# Redesigning an antibody Fv against a STAS domain protein

The target is a STAS domain-containing protein from Comamonadaceae: MPITLPLPARLTRDEVVTWVRSVQPQFQQAKEHAEPIQVDASALKQFDSSALAALLAVRREAQQQGVVFAGVVGMSATLRSLADVYGIDELLDEGREKPSAGR

The starting Fv, with heavy (HC) and light (LC) chains each numbered sequentially: VH: QVQLVQSGAEVKKPGSSVKVSCKASGGSFSDFGIHWVRQAPGQGLEWMGGILVVAGLIDYNQRFKGRVTITADESTSTAYMELSSLRSEDTAVYYCARVGFDLSSPTLDEYWGQGTLVTVSS VL: DIVMTQTPLSLSVTPGQPASISCRSSQSLLTSNGRYRLHWYLQKPGQSPQLLIYFASNRASGVPDRFSGSGSGTDFTLKISRVEAEDVGVYYCMQRSAGSTTFGQGTKLEIK

Predicted structure:
Amino acid sequence: MPITLPLPARLTRDEVVTWVRSVQPQFQQAKEHAEPIQVDASALKQFDSSALAALLAVRREAQQQGVVFAGVVGMSATLRSLADVYGIDELLDEGREKPSAGR
Amino acid sequence: QVQLVQSGAEVKKPGSSVKVSCKASGGSFSDFGIHWVRQAPGQGLEWMGGILVVAGLIDYNQRFKGRVTITADESTSTAYMELSSLRSEDTAVYYCARVGFDLSSPTLDEYWGQGTLVTVSS
Amino acid sequence: DIVMTQTPLSLSVTPGQPASISCRSSQSLLTSNGRYRLHWYLQKPGQSPQLLIYFASNRASGVPDRFSGSGSGTDFTLKISRVEAEDVGVYYCMQRSAGSTTFGQGTKLEIK
């Protein structure tokens, strides 16, 4: 039941600020309905490292507004590799937790 | 093609601070992770922290307990590491390293600066 | 913190013979994307470190194919099929994760 934010086909440094601004109404909706926010990266075809900055900005905004960040789905192999290179892959997954001791 | 040029060697007194610069050329500076690693004489490598420039996301090694400050200036393609409250055991060579990913191949690219000797003596 | 333990800490090898260096981590290095965030570096005498192997088994650009990496979970190995004089230096394993990047102690490789 998450509110899904679709990435556009192109998300480079030229588009990131506009896109991040454009998804603000969905944060209001998620907060009102107590629903998680999720990003769908399946349409994204052309990007640079700013795409990671956009994803991290969504994660940060969700935390600031008390909205659960349900992670990013549909990432291409190349985008996933970029996250792995910088060691931030876990920041883009839904709430990865430490293993619980015996529960 | 890609070069990381660090500022020159420094001699510092205990209790002072040092700020080491790392100027990157080649490629888009904002696309990189910049990491700082030091090596005391005769010792191994110790990670100090890093920055993912495009996101302004900064990670610190907690061993330094807030003595390290990492910044980047995109207009000059330069990263900085400042270490405060210097002690004699901070005497080391300080390296910067640029981590990037070539989206077209795709491959990981990593380059290191020449190192900066910081000597802390009374 | 993830502790990275290398063995041996020193290696003396006859040219042309194989060498093997082990790295053990205190926790699994598996990422959510199925890679192991374990990398190998060589620091030749008087030089900065250089990347040899990334994500456990991928050779960095320009690295000869006599170098190979393998392993999974917490146990990783760097192998040199035939040691050459230019391979002298200190080898480090390293893991990179959010909030934690740690190196092994290093393995000094020398020629007999």

All structures and binding outcomes here are computed, not measured.

## Variant 1

Carrying HC Ser30Arg, the binder is predicted to attach more firmly. In CDR-H1, serine hydrogen-bonds to target Arg13; arginine lies against that residue and hydrogen-bonds to target Ser50. These contacts apparently outweigh both the neighbouring positive charges and the loss of HC Asp31's salt bridge to target Arg13. This becomes the working design.

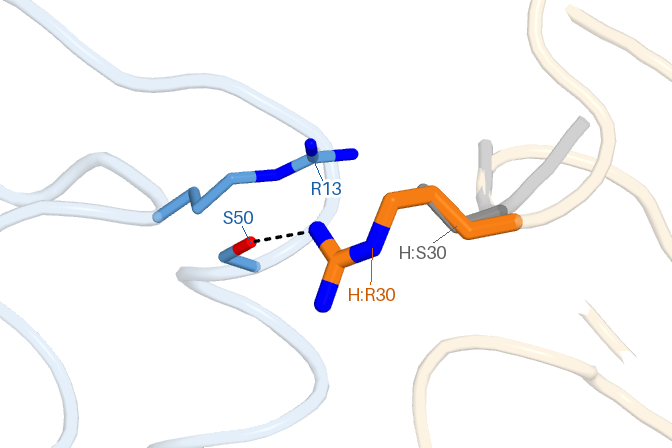
HC Ser30Arg beside target Arg13 and Ser50, with the old side chain gray, the new orange and target residues blue. Each close-up shows one of several predicted models, with close polar atoms joined by dashes; the text counts only contacts that most of the models share.

## Variant 2

Following LC Arg35Ile and Phe55Leu, the modelled complex shows severely impaired binding. LC Arg35 normally hydrogen-bonds to target Ser81 and pairs with Asp84, while LC Phe55 rests against target Asp84 and Val85. Isoleucine cannot supply those polar bonds, but the variant has no reliable placement, so the cause stays uncertain. Neither replacement is kept.

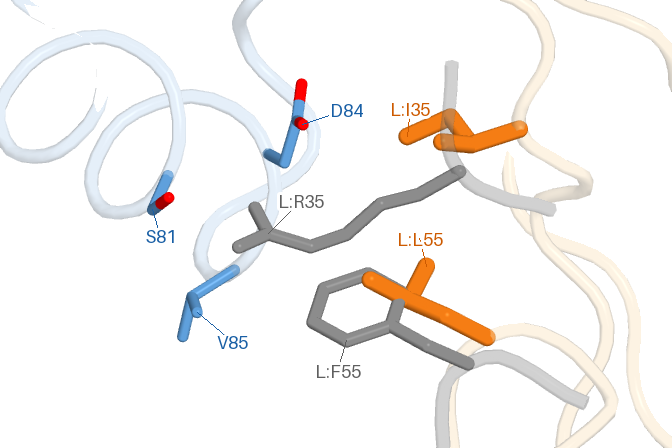
LC Arg35Ile and Phe55Leu overlaid on the earlier pose, with target Ser81, Asp84 and Val85.

## Variant 3

With HC Leu52Tyr and Phe101Asn, predicted binding goes down sharply. Tyrosine preserves leucine's contact with target Tyr86, but asparagine only grazes target Ser81, Leu82 and Val85, which the CDR-H3 phenylalanine covers. Lost hydrophobic packing probably contributes, though contacts around CDR-H1 also rearrange. Both are dropped.

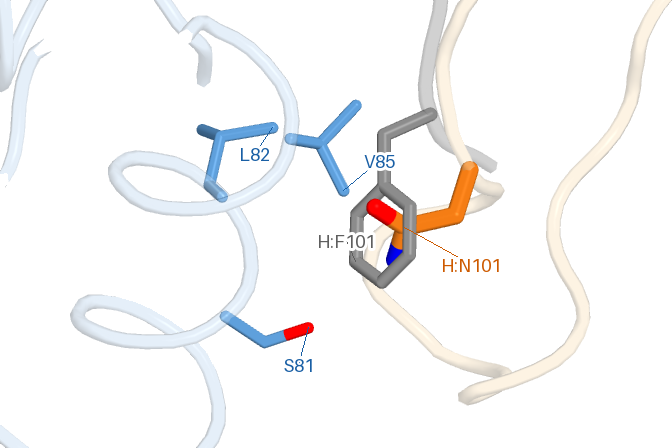
HC Phe101Asn with target Ser81, Leu82 and Val85.

## Variant 4

My read of the prediction for HC Leu57Met is no real difference in affinity. Methionine in CDR-H2 settles against target Leu56, Ile88 and Leu91, which leucine hardly reaches. The added packing brings no evident benefit, and leucine stays.

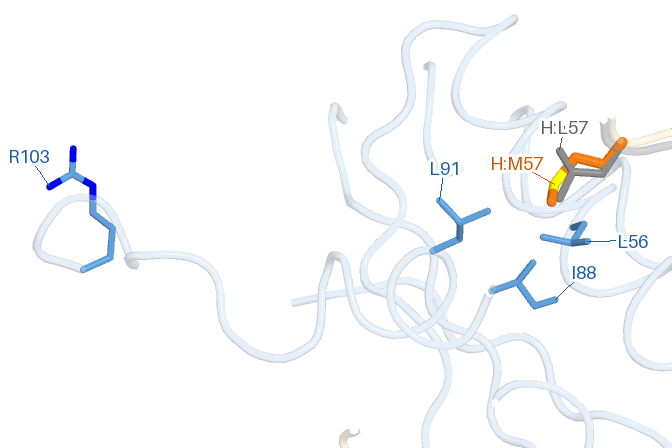
HC Leu57Met with target Leu56, Ile88, Leu91 and Arg103.

## Variant 5

Following HC Gly33Ser and LC Ala98Phe, the target is expected to be bound better than by the working design. Serine adds packing against target Tyr86. In CDR-L3, phenylalanine keeps alanine's backbone hydrogen bond to target Gly87 and its contact with Leu91, perhaps burying more nonpolar surface. LC Asn33 also gains a bond to the backbone of target Arg80. Either replacement could be responsible, and both carry forward.

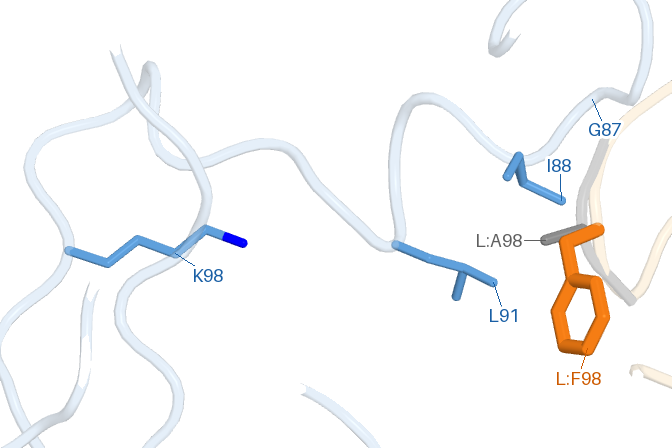
LC Ala98Phe with target Gly87, Ile88, Leu91 and Lys98.

## Variant 6

Carrying HC Arg30Ser, Asp31Pro and Ser33Gly plus LC Arg35Gly, the binder is predicted to attach far less firmly. The two reversions surrender the bond to target Ser50 and packing on Tyr86. Proline holds target Ser49 only by a backbone bond, and LC Gly35 abandons target Ser81 and Asp84. New contacts from HC Val99 and LC Arg96 apparently cannot compensate. None is kept.

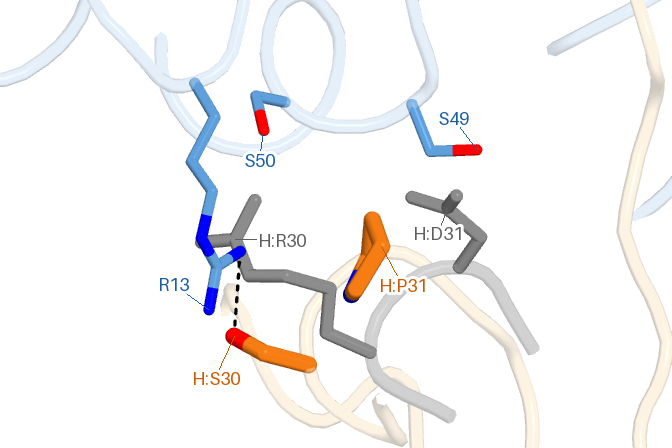
HC Asp31Pro and Arg30Ser with target Arg13, Ser49 and Ser50.

## Variant 7

After HC Leu52Glu and LC Arg37Asp, the complex shows much weaker computed binding. Glutamate still meets target Tyr86 and adds a hydrogen bond to Ser49, but brings charge into a position that was nonpolar. The LC replacement breaks a salt bridge to target Glu90 and sets an acid near an acidic surface. Both are plausible costs, and the working design stands.

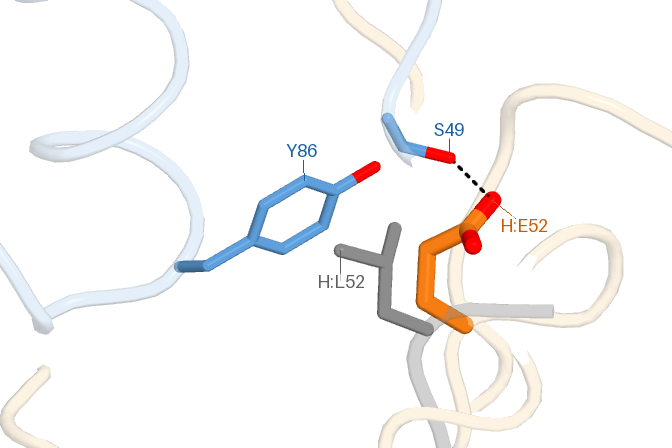
HC Leu52Glu with target Ser49 and Tyr86, the old binder overlaid on the new pose.

## Variant 8

With LC Ser97Thr, predicted binding stays put. Both residues merely brush target Gly87, so the extra methyl group seems to have little to engage. Serine remains.

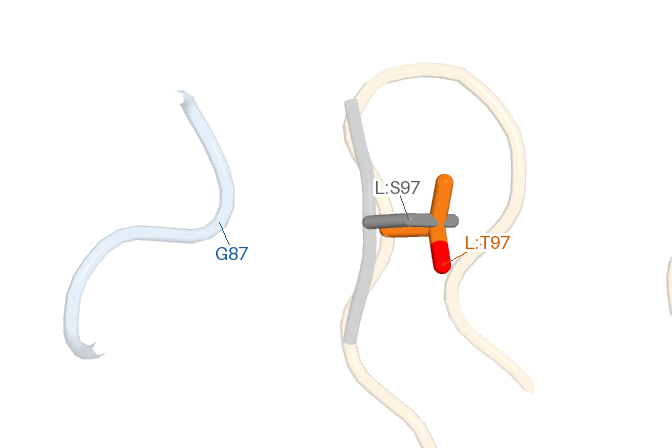
LC Ser97Thr with target Gly87.

## Variant 9

For HC Arg30Gly, Leu52Asp and Leu108Asp with LC Ser97Asp, I read the prediction as a large loss in affinity. Glycine removes the side chain reaching target Ser50, and the leucines that cover target Tyr86 and Val85 become charged. Three new carboxylates probably suit this hydrophobic and acidic stretch poorly, although no dependable pose emerges to show it. All are discarded.

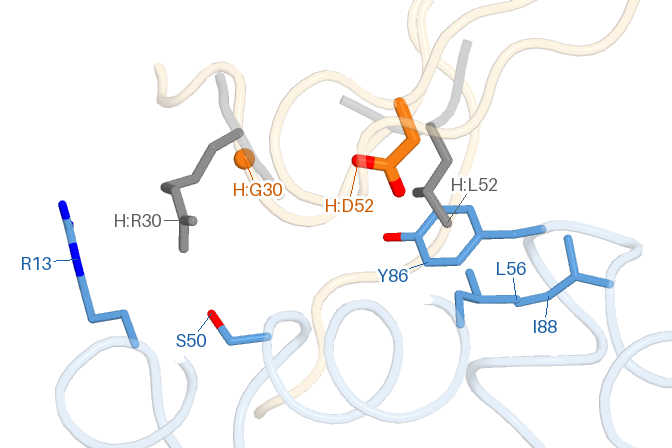
HC Leu52Asp and Arg30Gly overlaid on the earlier pose, with target Arg13, Ser50, Leu56, Tyr86 and Ile88.

## Variant 10

Following HC Phe32Asn and Leu103Asn with LC Thr31Tyr and Ser97Asn, the target is predicted to be bound far worse than by the working design. HC Asn103 loses leucine's hold on target Phe47 and Leu82, and LC Tyr31 trades a hydrogen bond to target Asp84 for packing on Glu90. The other two positions remain peripheral. I suspect those lost contacts, but the whole pose also shifts. Nothing carries forward.

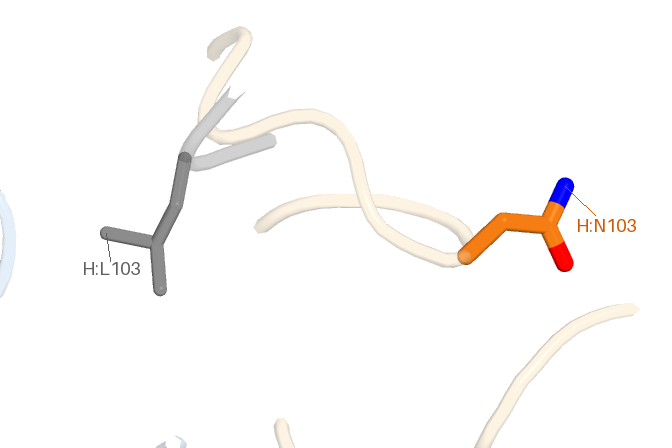
HC Leu103Asn, with the old binder overlaid on the new pose.

## Variant 11

Carrying HC Phe101Asn alone, the binder is expected to attach less firmly. The ring's packing on target Ser81, Leu82 and Val85 gives way to glancing contact with Leu82 and Tyr86. This isolates one replacement from variant 3 and suggests that a small amide cannot cover this largely nonpolar patch. Phenylalanine stays.

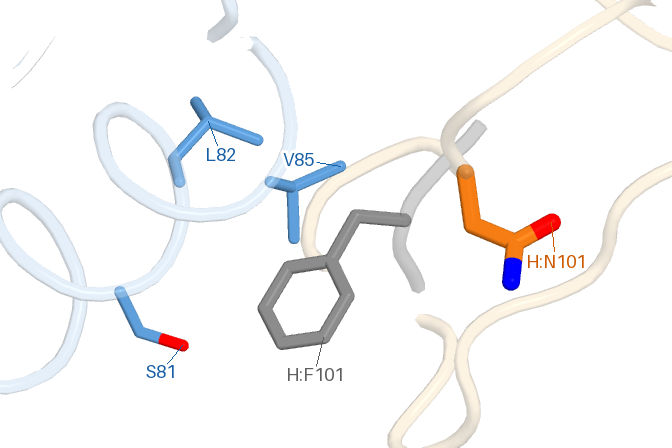
HC Phe101Asn beside target Ser81, Leu82 and Val85.

## Variant 12

Following HC Gly100Thr and Leu108Phe with LC Thr31Glu and Phe98Asn, the modelled complex shows greatly impaired binding. The two HC positions keep similar contacts. LC Glu31, however, loses threonine's bond to target Asp84 and approaches Asp89 and Glu90, while LC Asn98 loses the backbone bond to target Gly87 and packing on Leu91. Repulsion and lost anchoring are likely contributors. The set is dropped.

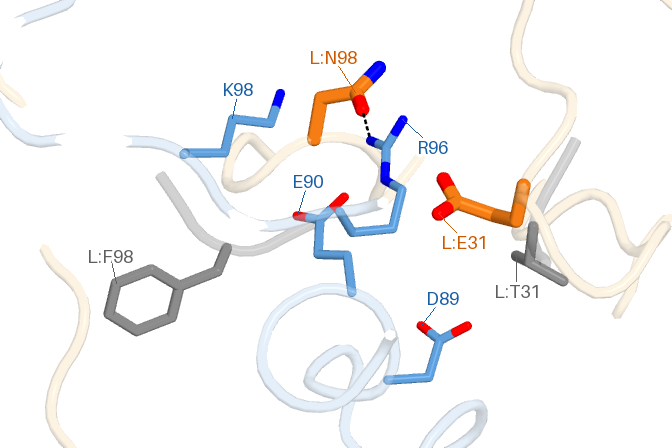
LC Phe98Asn and Thr31Glu with target Asp89, Glu90, Arg96 and Lys98, the old binder overlaid on the new pose.

## Variant 13

With HC Ser28Ile and Phe32Leu, computed binding holds roughly level. Neither residue at HC 28 engages the target consistently, and HC 32 gives up only a faint contact with target Tyr86. LC Thr31's bond to target Asp84 disappears without evident cost. Neither replacement is adopted.

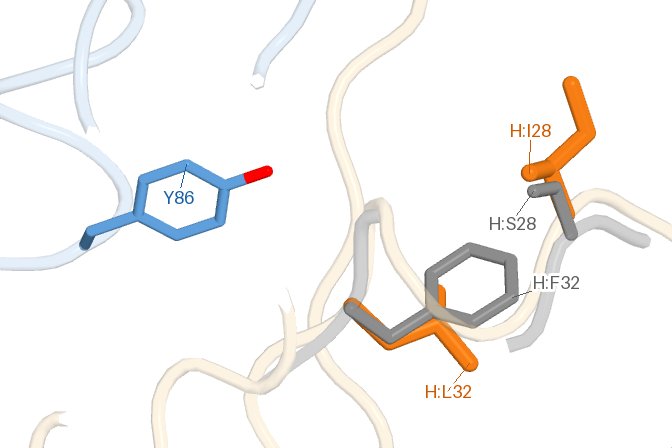
HC Phe32Leu and Ser28Ile with target Tyr86.

## Variant 14

My read on HC Pro106Glu is probably no real change in predicted affinity. Proline makes no lasting contact, whereas glutamate hydrogen-bonds to target Thr78. LC Asn33 meanwhile loses its bond to the backbone of target Arg80, possibly offsetting the gain. The working design is unchanged.

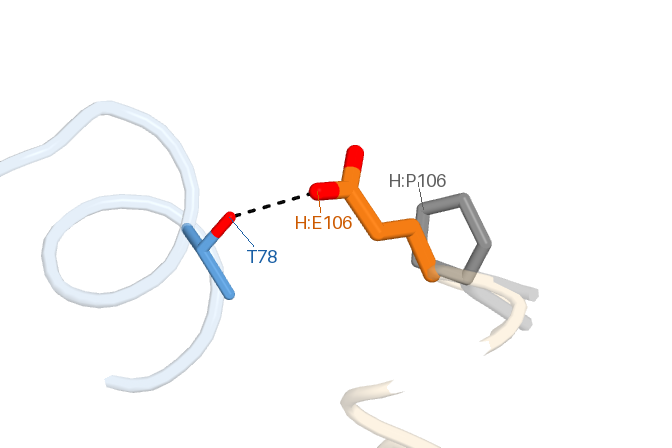
HC Pro106Glu with target Thr78.

## Variant 15

After HC Arg30Ser and LC Phe98Ile, the target is expected to be bound worse than by the working design. Isoleucine retains the backbone bond to target Gly87 and contacts both Ile88 and Leu91. Serine forfeits the bond to target Ser50, although HC Asp31 regains its salt bridge to target Arg13. Variant 1 makes the reversion the likelier cause, without clearing isoleucine. Neither is kept.

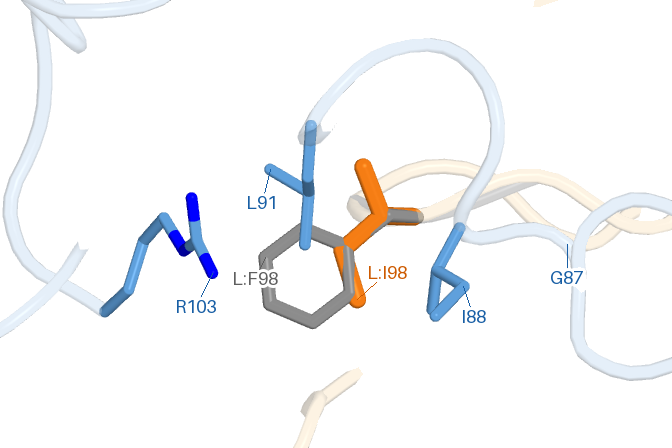
LC Phe98Ile with target Gly87, Ile88, Leu91 and Arg103.

## Variant 16

Carrying HC Phe32Leu and Pro106Glu with LC Asn33Gly and Arg35Gln, the binder is predicted to attach more firmly. LC Gln35 hydrogen-bonds to target Ser81 and Asp84, suggesting that arginine's salt bridge is dispensable here. HC Glu106 bonds to and lies against target Thr78, HC Leu32 remains marginal, and LC Gly33 largely releases target Arg80 and Asp84. The HC replacements appeared neutral earlier, which points to the LC pair or the combination, but the contacts do not clearly explain the gain. All four are kept.

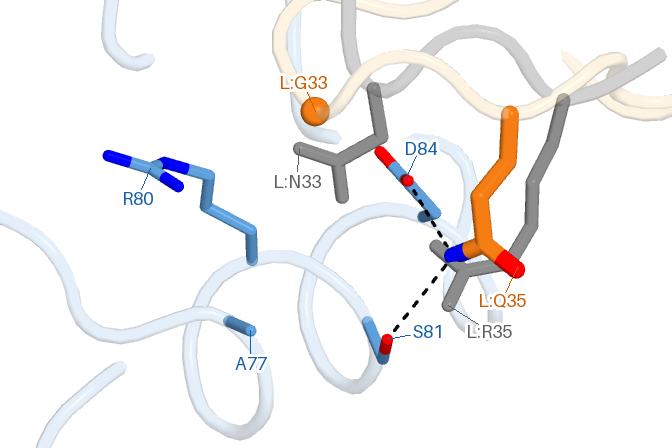
LC Arg35Gln and Asn33Gly with target Ala77, Arg80, Ser81 and Asp84.

## The final design and what the target wants

Variant 16 is the best overall, with a confidently modelled interface and far better predicted binding than the start. It combines HC Ser30Arg, Phe32Leu, Gly33Ser and Pro106Glu with LC Asn33Gly, Arg35Gln and Ala98Phe.

Final sequence: VH: QVQLVQSGAEVKKPGSSVKVSCKASGGSFRDLSIHWVRQAPGQGLEWMGGILVVAGLIDYNQRFKGRVTITADESTSTAYMELSSLRSEDTAVYYCARVGFDLSSETLDEYWGQGTLVTVSS VL: DIVMTQTPLSLSVTPGQPASISCRSSQSLLTSGGQYRLHWYLQKPGQSPQLLIYFASNRASGVPDRFSGSGSGTDFTLKISRVEAEDVGVYYCMQRSFGSTTFGQGTKLEIK

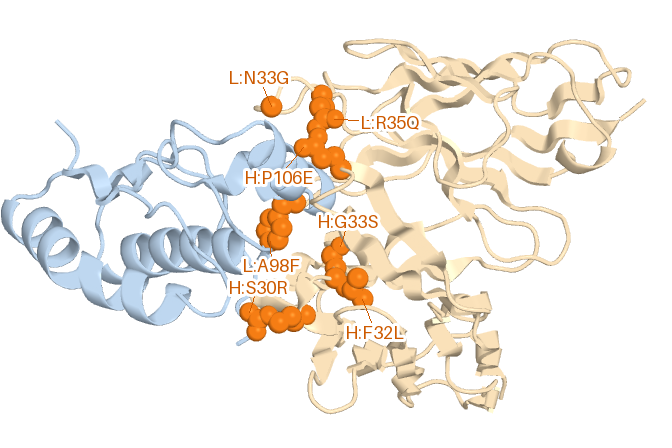
The final complex, with the target pale blue, the binder pale orange and side chains that differ from the start as orange spheres.

The predictions favor a hydrophobic centre: HC Phe101, Leu103 and Leu108 with LC Phe55 over target Phe47, Leu82 and Val85, and HC Leu52, joined by the small HC Ser33, against target Tyr86. At one edge they favor HC Arg30 reaching target Ser50; at another, LC Phe98 against target Leu91, with its backbone bond to Gly87 intact. Among these, only HC Arg30 and Phe101 are supported by single replacements.

Along target Ser81, Asp84, Asp89 and Glu90, the favored designs offer hydrogen-bonding side chains at LC 31 and 35 and a positive charge at LC 37. The predictions argue against a small polar residue at HC 101. Less directly, they disfavor asparagine at HC 103 or LC 98, acids at HC 52 or 108 and LC 31 or 37, and losing the polar side chain at LC 35. An added contact alone, as at HC 57 or 106, need not improve predicted binding.